# Substitutions in a minibinder against an XRE family regulator

The target is a DNA-binding XRE family transcriptional regulator from Bacillota.

Target sequence: MVRNLKPQEVFAQRLKELREENQLTQEQLADQISTSKQVISRYEKNQREPGINIVAKIADFFQVSIDYLAGKINHK

Starting binder sequence: PNKAEAHKISLALLVERRKGIDAILAKYAGDKKGAVKELKKVRKKLRRKARKAGNPKFARVLRRQLNYAIARVKNS

Predicted starting complex, target first:
Amino acid sequence: MVRNLKPQEVFAQRLKELREENQLTQEQLADQISTSKQVISRYEKNQREPGINIVAKIADFFQVSIDYLAGKINHK
Amino acid sequence: PNKAEAHKISLALLVERRKGIDAILAKYAGDKKGAVKELKKVRKKLRRKARKAGNPKFARVLRRQLNYAIARVKNS
Repeated sequence: MVRNLKPQEVFAQRLKELREENQLTQEQLADQISTSKQVISRYEKNQREPGINIVAKIADFFQVSIDYLAGKINHK
Repeated sequence: PNKAEAHKISLALLVERRKGIDAILAKYAGDKKGAVKELKKVRKKLRRKARKAGNPKFARVLRRQLNYAIARVKNS
């Protein structure tokens, strides 16, 4: 079965994967990008859509492309 | 190291990585070859710190992140 993920769903999944790969808590990541643990939690639960400036900040922190984080490509 | 200690060590290395990349890009603006050379030194240092801390998996994560930064300089 082929699963179609919307861009917001891909962002949520990739955000959690990157955070866990980098061995960071939600609070640690939030502090590093100047937001709250609650906002990170909502992004990872696909309960809040990030603006492009937030996507860019997260992409820069993890050293991946915005296109990867937003679901445009499958490689970092 | 236990999970809490691993989170502290990984965060410290990621902070060092971010500061190192920013400083090199600022200092070597207009000097791609110099910036690449210095980024490779940061990559080597951070990977060694991660391995010395018993986290070879995270050393591989740091390698990918520095390789991404290097590629951006080469392609800028």

All structures and binding effects described here are computed rather than measured, and they may be mistaken.

## Helix 3 and the target backbone

The first design carries Y68N, in helix 3 of the binder, and is predicted to bind much more strongly than the start. Tyr68 rests against target Gln63 and Val64 and hydrogen bonds to the backbone of Val64 and Ser65. Asn68 instead bonds to the backbone of target Gln63 and Lys76. A short amide, able to both donate and accept hydrogen bonds, probably fits this site better than a bulky ring. Y68N is carried forward in the running best.

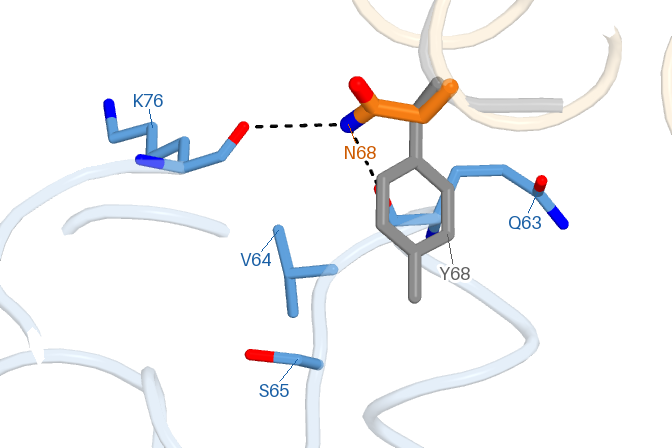
Y68N beside target Gln63, Val64, Ser65 and Lys76, with the old side chain gray, the new one orange and target residues blue. Each close-up shows one of several predicted models, with close polar atoms joined by dashes; the description keeps to bonds found in a majority of the models.

## The contact faces of helices 1 and 3

S10T in helix 1, together with A69Y in helix 3, is classed as strongly reducing predicted affinity. Thr10 keeps the serine's contact with target Gln23 and adds a hydrogen bond to its backbone, while Tyr69 presses on target Gln63, which alanine only grazes. Binder His7, however, loses a backbone hydrogen bond to target Gln28. Added contacts need not improve a design, and this pair does not reveal which substitution is responsible.

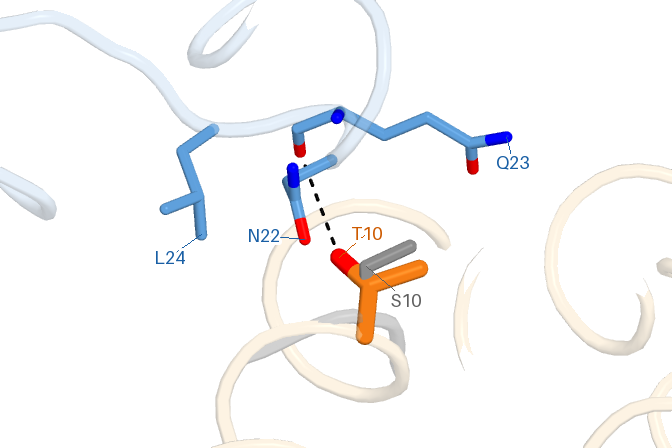
S10T with target Asn22, Gln23 and Leu24.

For K8N with L11D, both in helix 1, the computed verdict on binding is highly unfavorable. Lys8 only brushes target Gln28, whereas Leu11 lies against target Leu24, Gln28 and Gln32. The variant cannot be placed reliably on the target. The cost of burying a carboxylate beside target Leu24 is a plausible cause, although K8N may contribute.

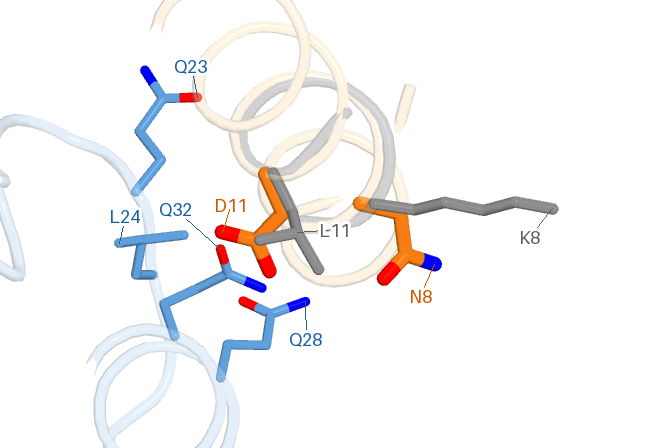
L11D and K8N overlaid on the earlier design's pose, with target Gln23, Leu24, Gln28 and Gln32.

The variant carrying L11K and F58V is expected to bind far less tightly than the running best. It again puts a charge at binder position 11, and it removes the helix 3 ring that covers target Asn22. No dependable bound structure emerges. Lost nonpolar packing at either position could account for the result.

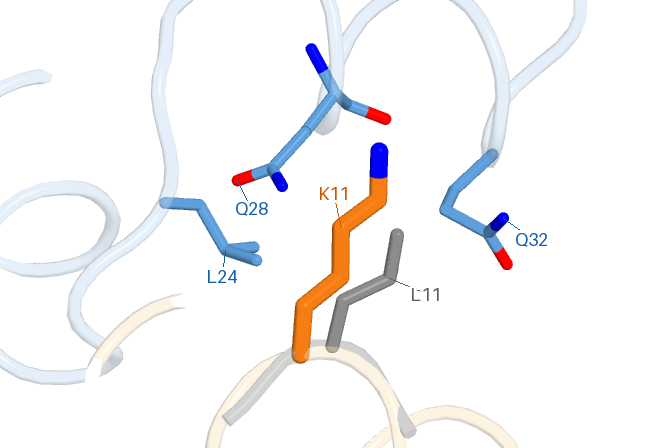
L11K overlaid on the earlier design's pose, with target Leu24, Gln28 and Gln32.

With R17K in helix 1, predicted affinity is maintained. Lysine reproduces the arginine's hydrogen bond to the backbone of target Phe61, and binder Gln65 gains a contact with target Phe62. Either long, positively charged donor appears to serve. Without a clear gain, the running best keeps Arg17.

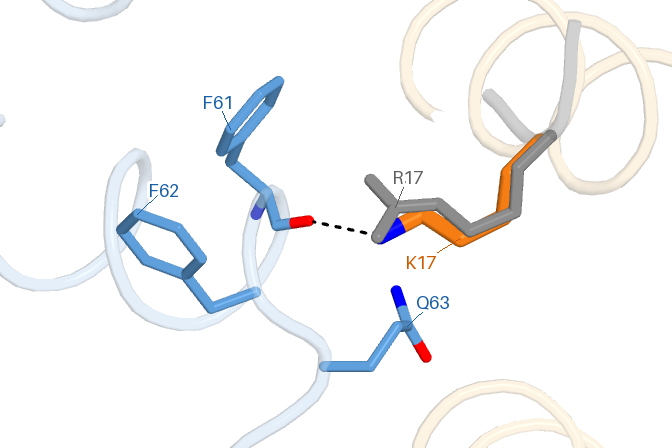
R17K with target Phe61, Phe62 and Gln63.

R72S, in helix 3, is predicted to leave binding about unchanged and is not retained. Arg72 hydrogen bonds to target Gln63, while the shorter serine makes no consistent contact. Binder Arg18 also loses a hydrogen bond to target Gln32. Such bonds may be worth little because water can satisfy the same groups.

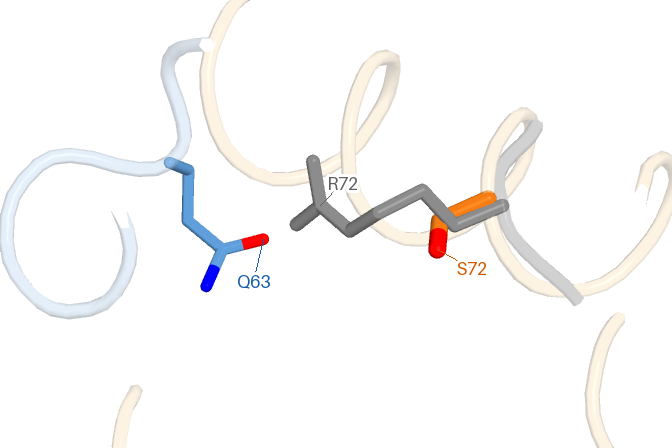
R72S with target Gln63.

The pair R18G and V61L rates as sharply reducing modelled affinity. In helix 1, Arg18 bonds to the side chain and backbone of target Gln32 and leans on target Phe61. In helix 3, binder Val61 meets target Glu21. The variant's position on the target is uncertain. Glycine removes a side chain and tends to destabilize helices, while leucine may crowd its site, so either could be at fault.

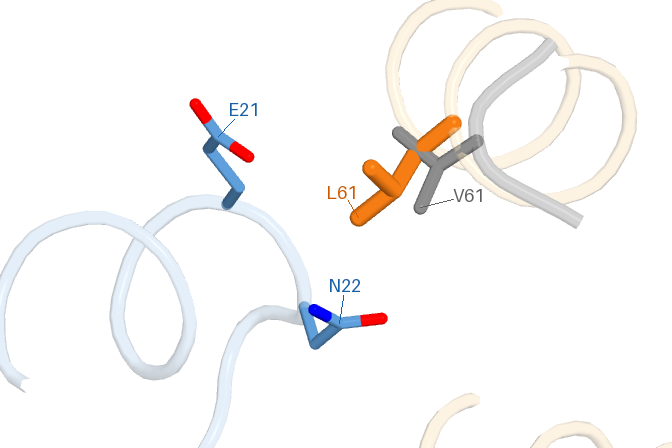
V61L with target Glu21 and Asn22.

For R17L, the predicted effect on binding is very unfavorable. Leucine's side chain cannot donate the hydrogen bond that Arg17 makes to the backbone of target Phe61, and no well-defined complex results. Since lysine is tolerated, this position seems to need a long donor, a positive charge or both.

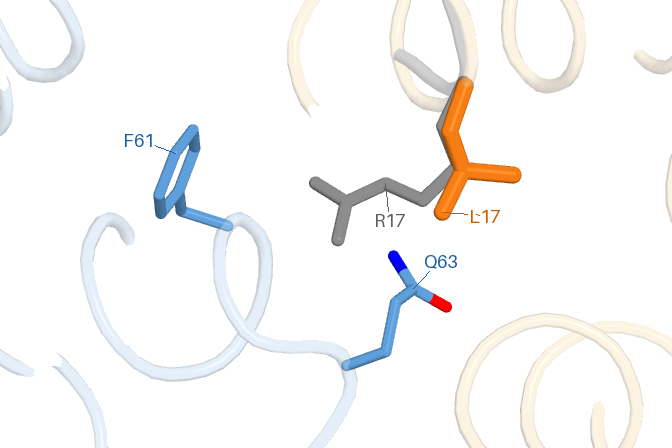
R17L overlaid on the earlier design's pose, with target Phe61 and Gln63.

The design with S10T alone is expected to bind about as well as the running best and is not adopted. Threonine contacts target Gln23 as serine does, although hydrogen bonds from binder His7 to target Gln28 and from binder Arg18 to target Gln32 disappear. The large loss with S10T and A69Y therefore probably comes from the bulky Tyr69 or from the combination.

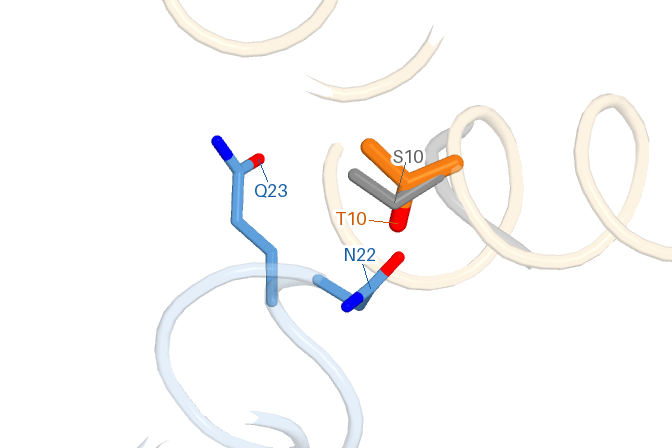
S10T with target Asn22 and Gln23.

With L11V and L14F, computed affinity worsens greatly. These leucines lie on successive turns of helix 1 and share target Leu24, with Leu14 also reaching target Asn22 and Phe61. The variant has no trustworthy binding geometry. Both replacements are hydrophobic, which suggests that shape matters too: valine may fall short, or phenylalanine may overfill the space.

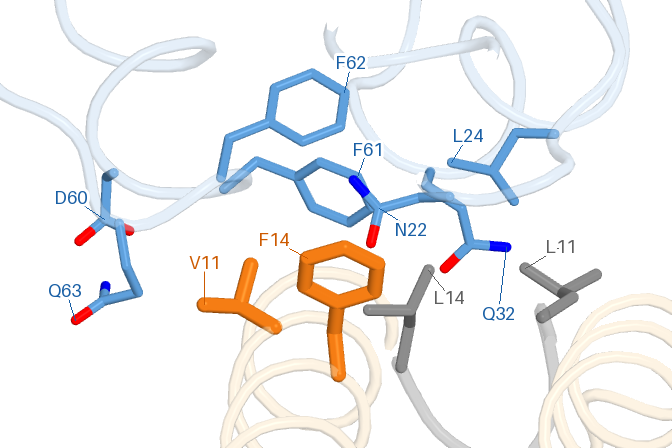
L14F and L11V with target Asn22, Leu24, Gln32, Asp60, Phe61, Phe62 and Gln63.

V15T is predicted to make little difference to binding, and the running best stays as it is. Both the valine and the similarly shaped threonine only skim target Gln32, so this edge of helix 1 apparently accepts a hydroxyl. Binder Leu14 loses its contact with target Phe61 at no evident cost.

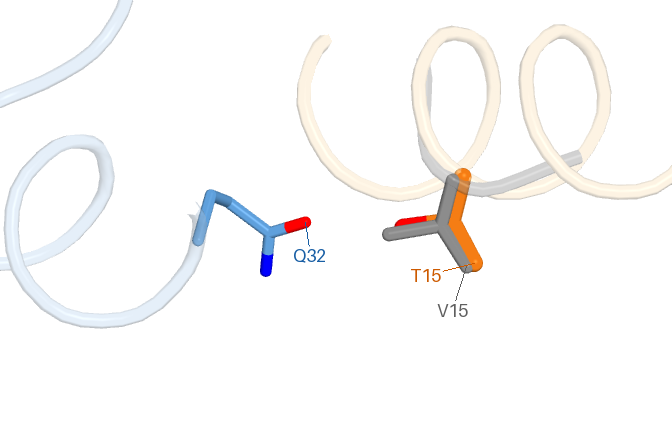
V15T with target Gln32.

## The charged side chains of helices 1 and 3

R64P, in helix 3, is classed as severely reducing predicted affinity. Arg64 forms a salt bridge with target Glu21 and lies against target Lys76 despite their like charges. The proline variant cannot be positioned with confidence. Proline cannot form the salt bridge and may also distort the helix, because it lacks a backbone amide hydrogen.

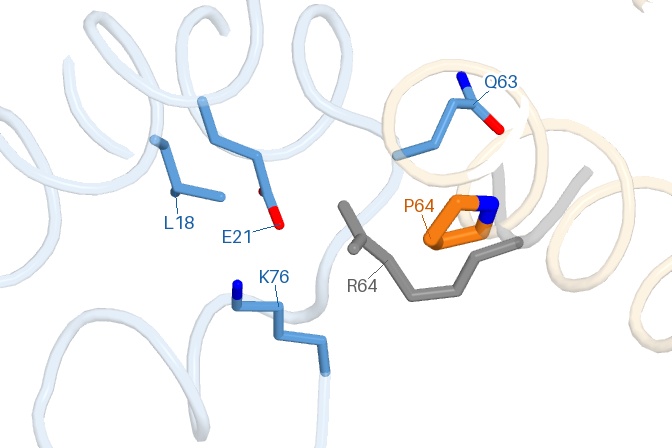
R64P overlaid on the earlier design's pose, with target Leu18, Glu21, Gln63 and Lys76.

For R17K with R72E, the computed verdict is neutral, and the pair is not kept. Lys17 preserves the bond to the backbone of target Phe61, and binder Gln65 again picks up target Phe62. Glu72 gives up the arginine's bond to target Gln63 and finds no stable partner. Tolerance of both serine and a reversed charge suggests that position 72 contributes little.

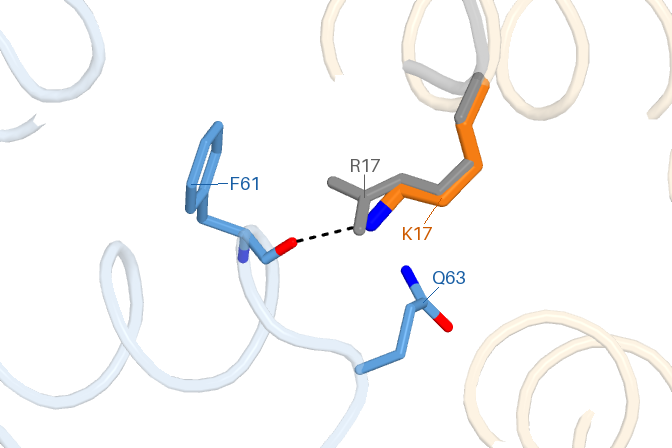
R17K with target Phe61 and Gln63.

The R17M variant is expected to bind much less tightly than the running best. Methionine is long and flexible, but it is uncharged and offers no donor to the backbone of target Phe61. As with leucine, the bound arrangement is unresolved, supporting the inference that reach alone is insufficient here.

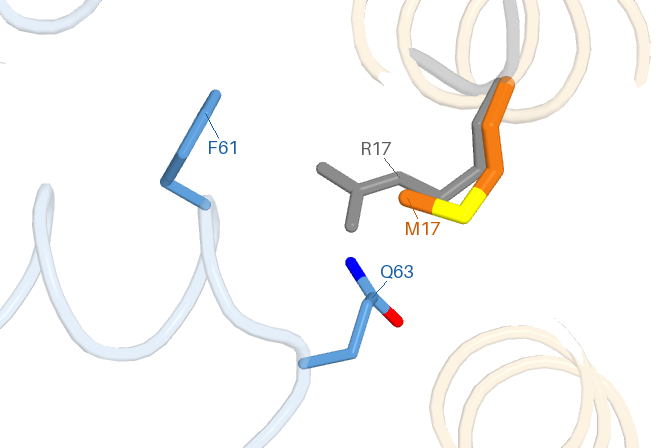
R17M overlaid on the earlier design's pose, with target Phe61 and Gln63.

With R17K and R18K together, predicted affinity improves. Lys17 holds the bond to the backbone of target Phe61. Lys18 exchanges the arginine's contacts with target Gln32 and Phe61 for a salt bridge with target Asp60. Binder Gln65 gains contact with target Phe62, while binder Asp22 now lies near the like-charged Asp60. Because R17K alone is neutral, the new salt bridge is the likely source of the gain, though R18K is not tested by itself. Both substitutions enter the running best alongside Y68N.

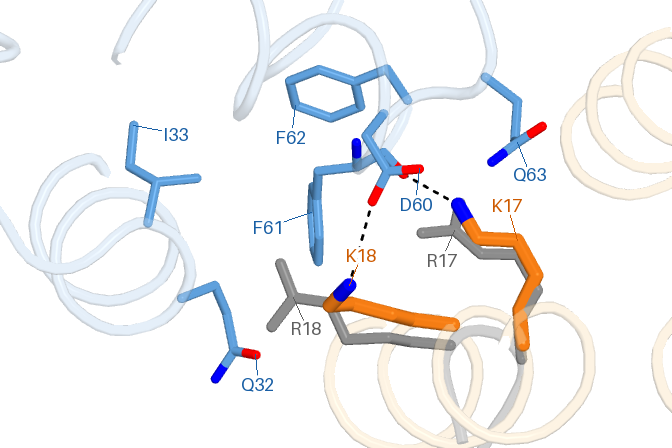
R17K and R18K with target Gln32, Ile33, Asp60, Phe61, Phe62 and Gln63.

R64D is predicted to weaken binding greatly. An aspartate might in principle attract target Lys76, but it replaces the salt bridge to target Glu21 with a potential repulsion, and no reliable complex is obtained. Pairing with Glu21 appears to matter more than relieving the like charge near Lys76.

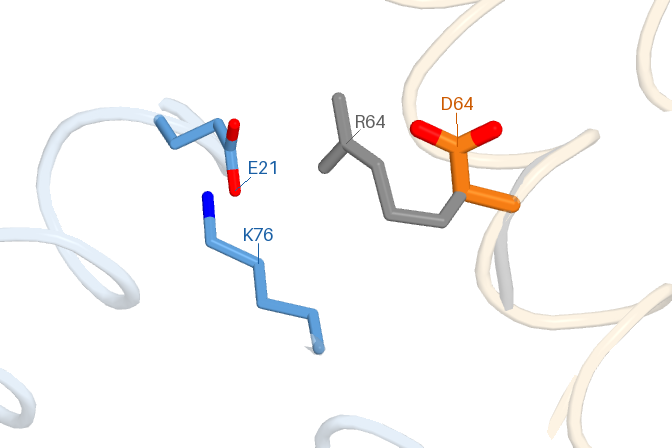
R64D overlaid on the earlier design's pose, with target Glu21 and Lys76.

R64Q rates as strongly reducing modelled affinity. Glutamine is polar and suits a helix, yet this variant also lacks a convincing placement on the target. Proline, aspartate and glutamine all remove the arginine's length and positive charge, making loss of the bridge to target Glu21 the simplest shared explanation.

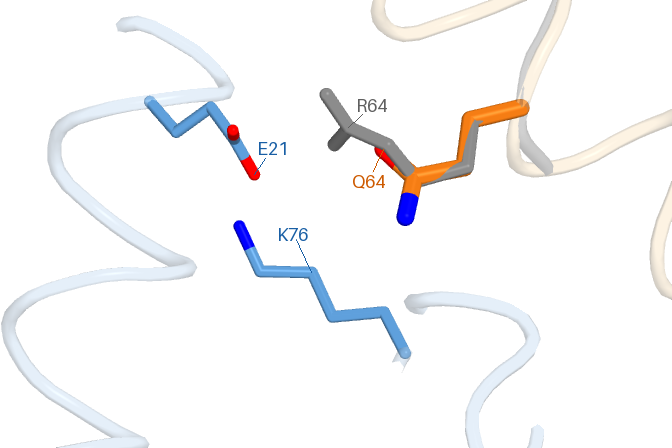
R64Q overlaid on the earlier design's pose, with target Glu21 and Lys76.

## Positions facing target Gln23 and Gln63

For N55M, in a binder loop, the predicted effect on binding is favorable. Asn55 hydrogen bonds to target Gln23, whereas methionine makes only glancing contact with it. The contacts do not explain the gain. N55M joins the running best.

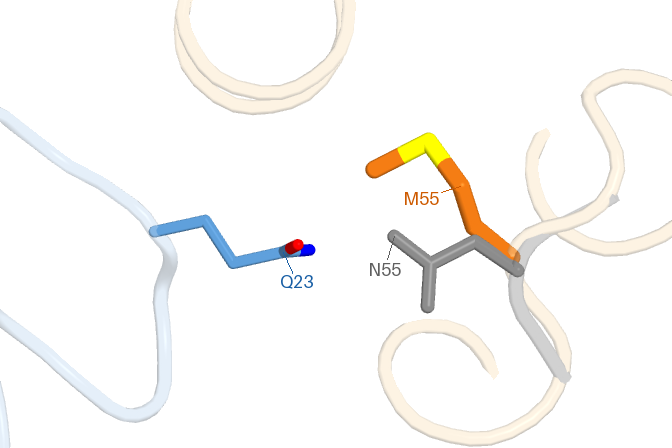
N55M with target Gln23.

The I21Y variant, altered in helix 1, is expected to bind far less tightly than the running best. Both side chains sit against target Gln63, but the surrounding contacts change. Binder Lys17 gains a hydrogen bond to target Gln63, and binder Lys18 settles against target Asp60 and Phe61. Earlier in the helix, His7 loses its packing and Ser10 its hydrogen bond with target Gln23, and Leu14 parts from target Phe61. The larger ring may shift the helix, loosening one end as the other gains contacts.

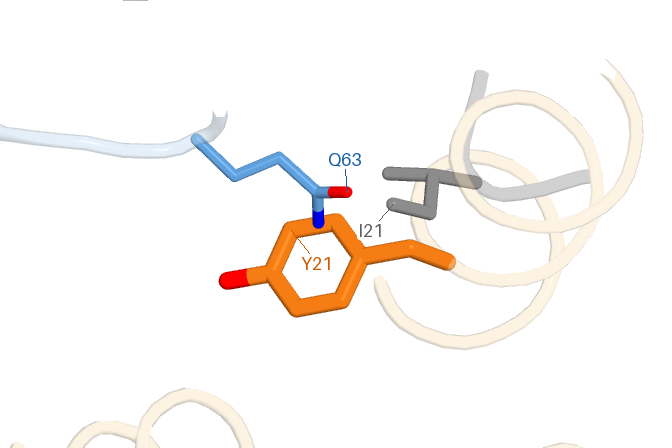
I21Y with target Gln63.

## The interface as a whole

The best design overall carries R17K, R18K, N55M and Y68N, and is predicted to bind far better than the start.

Its sequence is: PNKAEAHKISLALLVEKKKGIDAILAKYAGDKKGAVKELKKVRKKLRRKARKAGMPKFARVLRRQLNNAIARVKNS

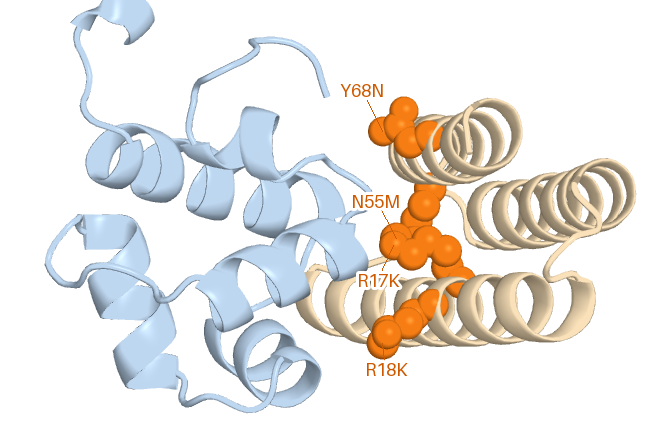
The whole final complex, with the target pale blue, the binder pale orange and side chains that differ from the start as orange spheres.

The predictions favor a binder that combines closely fitted nonpolar contacts with specific polar ones. On helix 1, leucines at positions 11 and 14 cover the patch around target Leu24. Position 17 needs lysine or arginine to bond to the backbone of target Phe61, and Lys18, alongside Lys17, pairs with target Asp60. On helix 3, the preferred residues are Arg64, bridging to target Glu21, and Asn68, bonding to the backbone of target Gln63 and Lys76. Methionine is favored over asparagine at loop position 55 for reasons that remain unclear. Binder positions 10 and 15 accept threonine, and position 72 accepts serine or glutamate.

The predictions argue against nonpolar residues at binder position 17, loss of the positive charge at 64 and tyrosine at 21. Less certainly, because these substitutions occur only in pairs, they also disfavor charge at 11, reshaping of Leu11 and Leu14, glycine at 18, valine at 58, leucine at 61 and tyrosine at 69.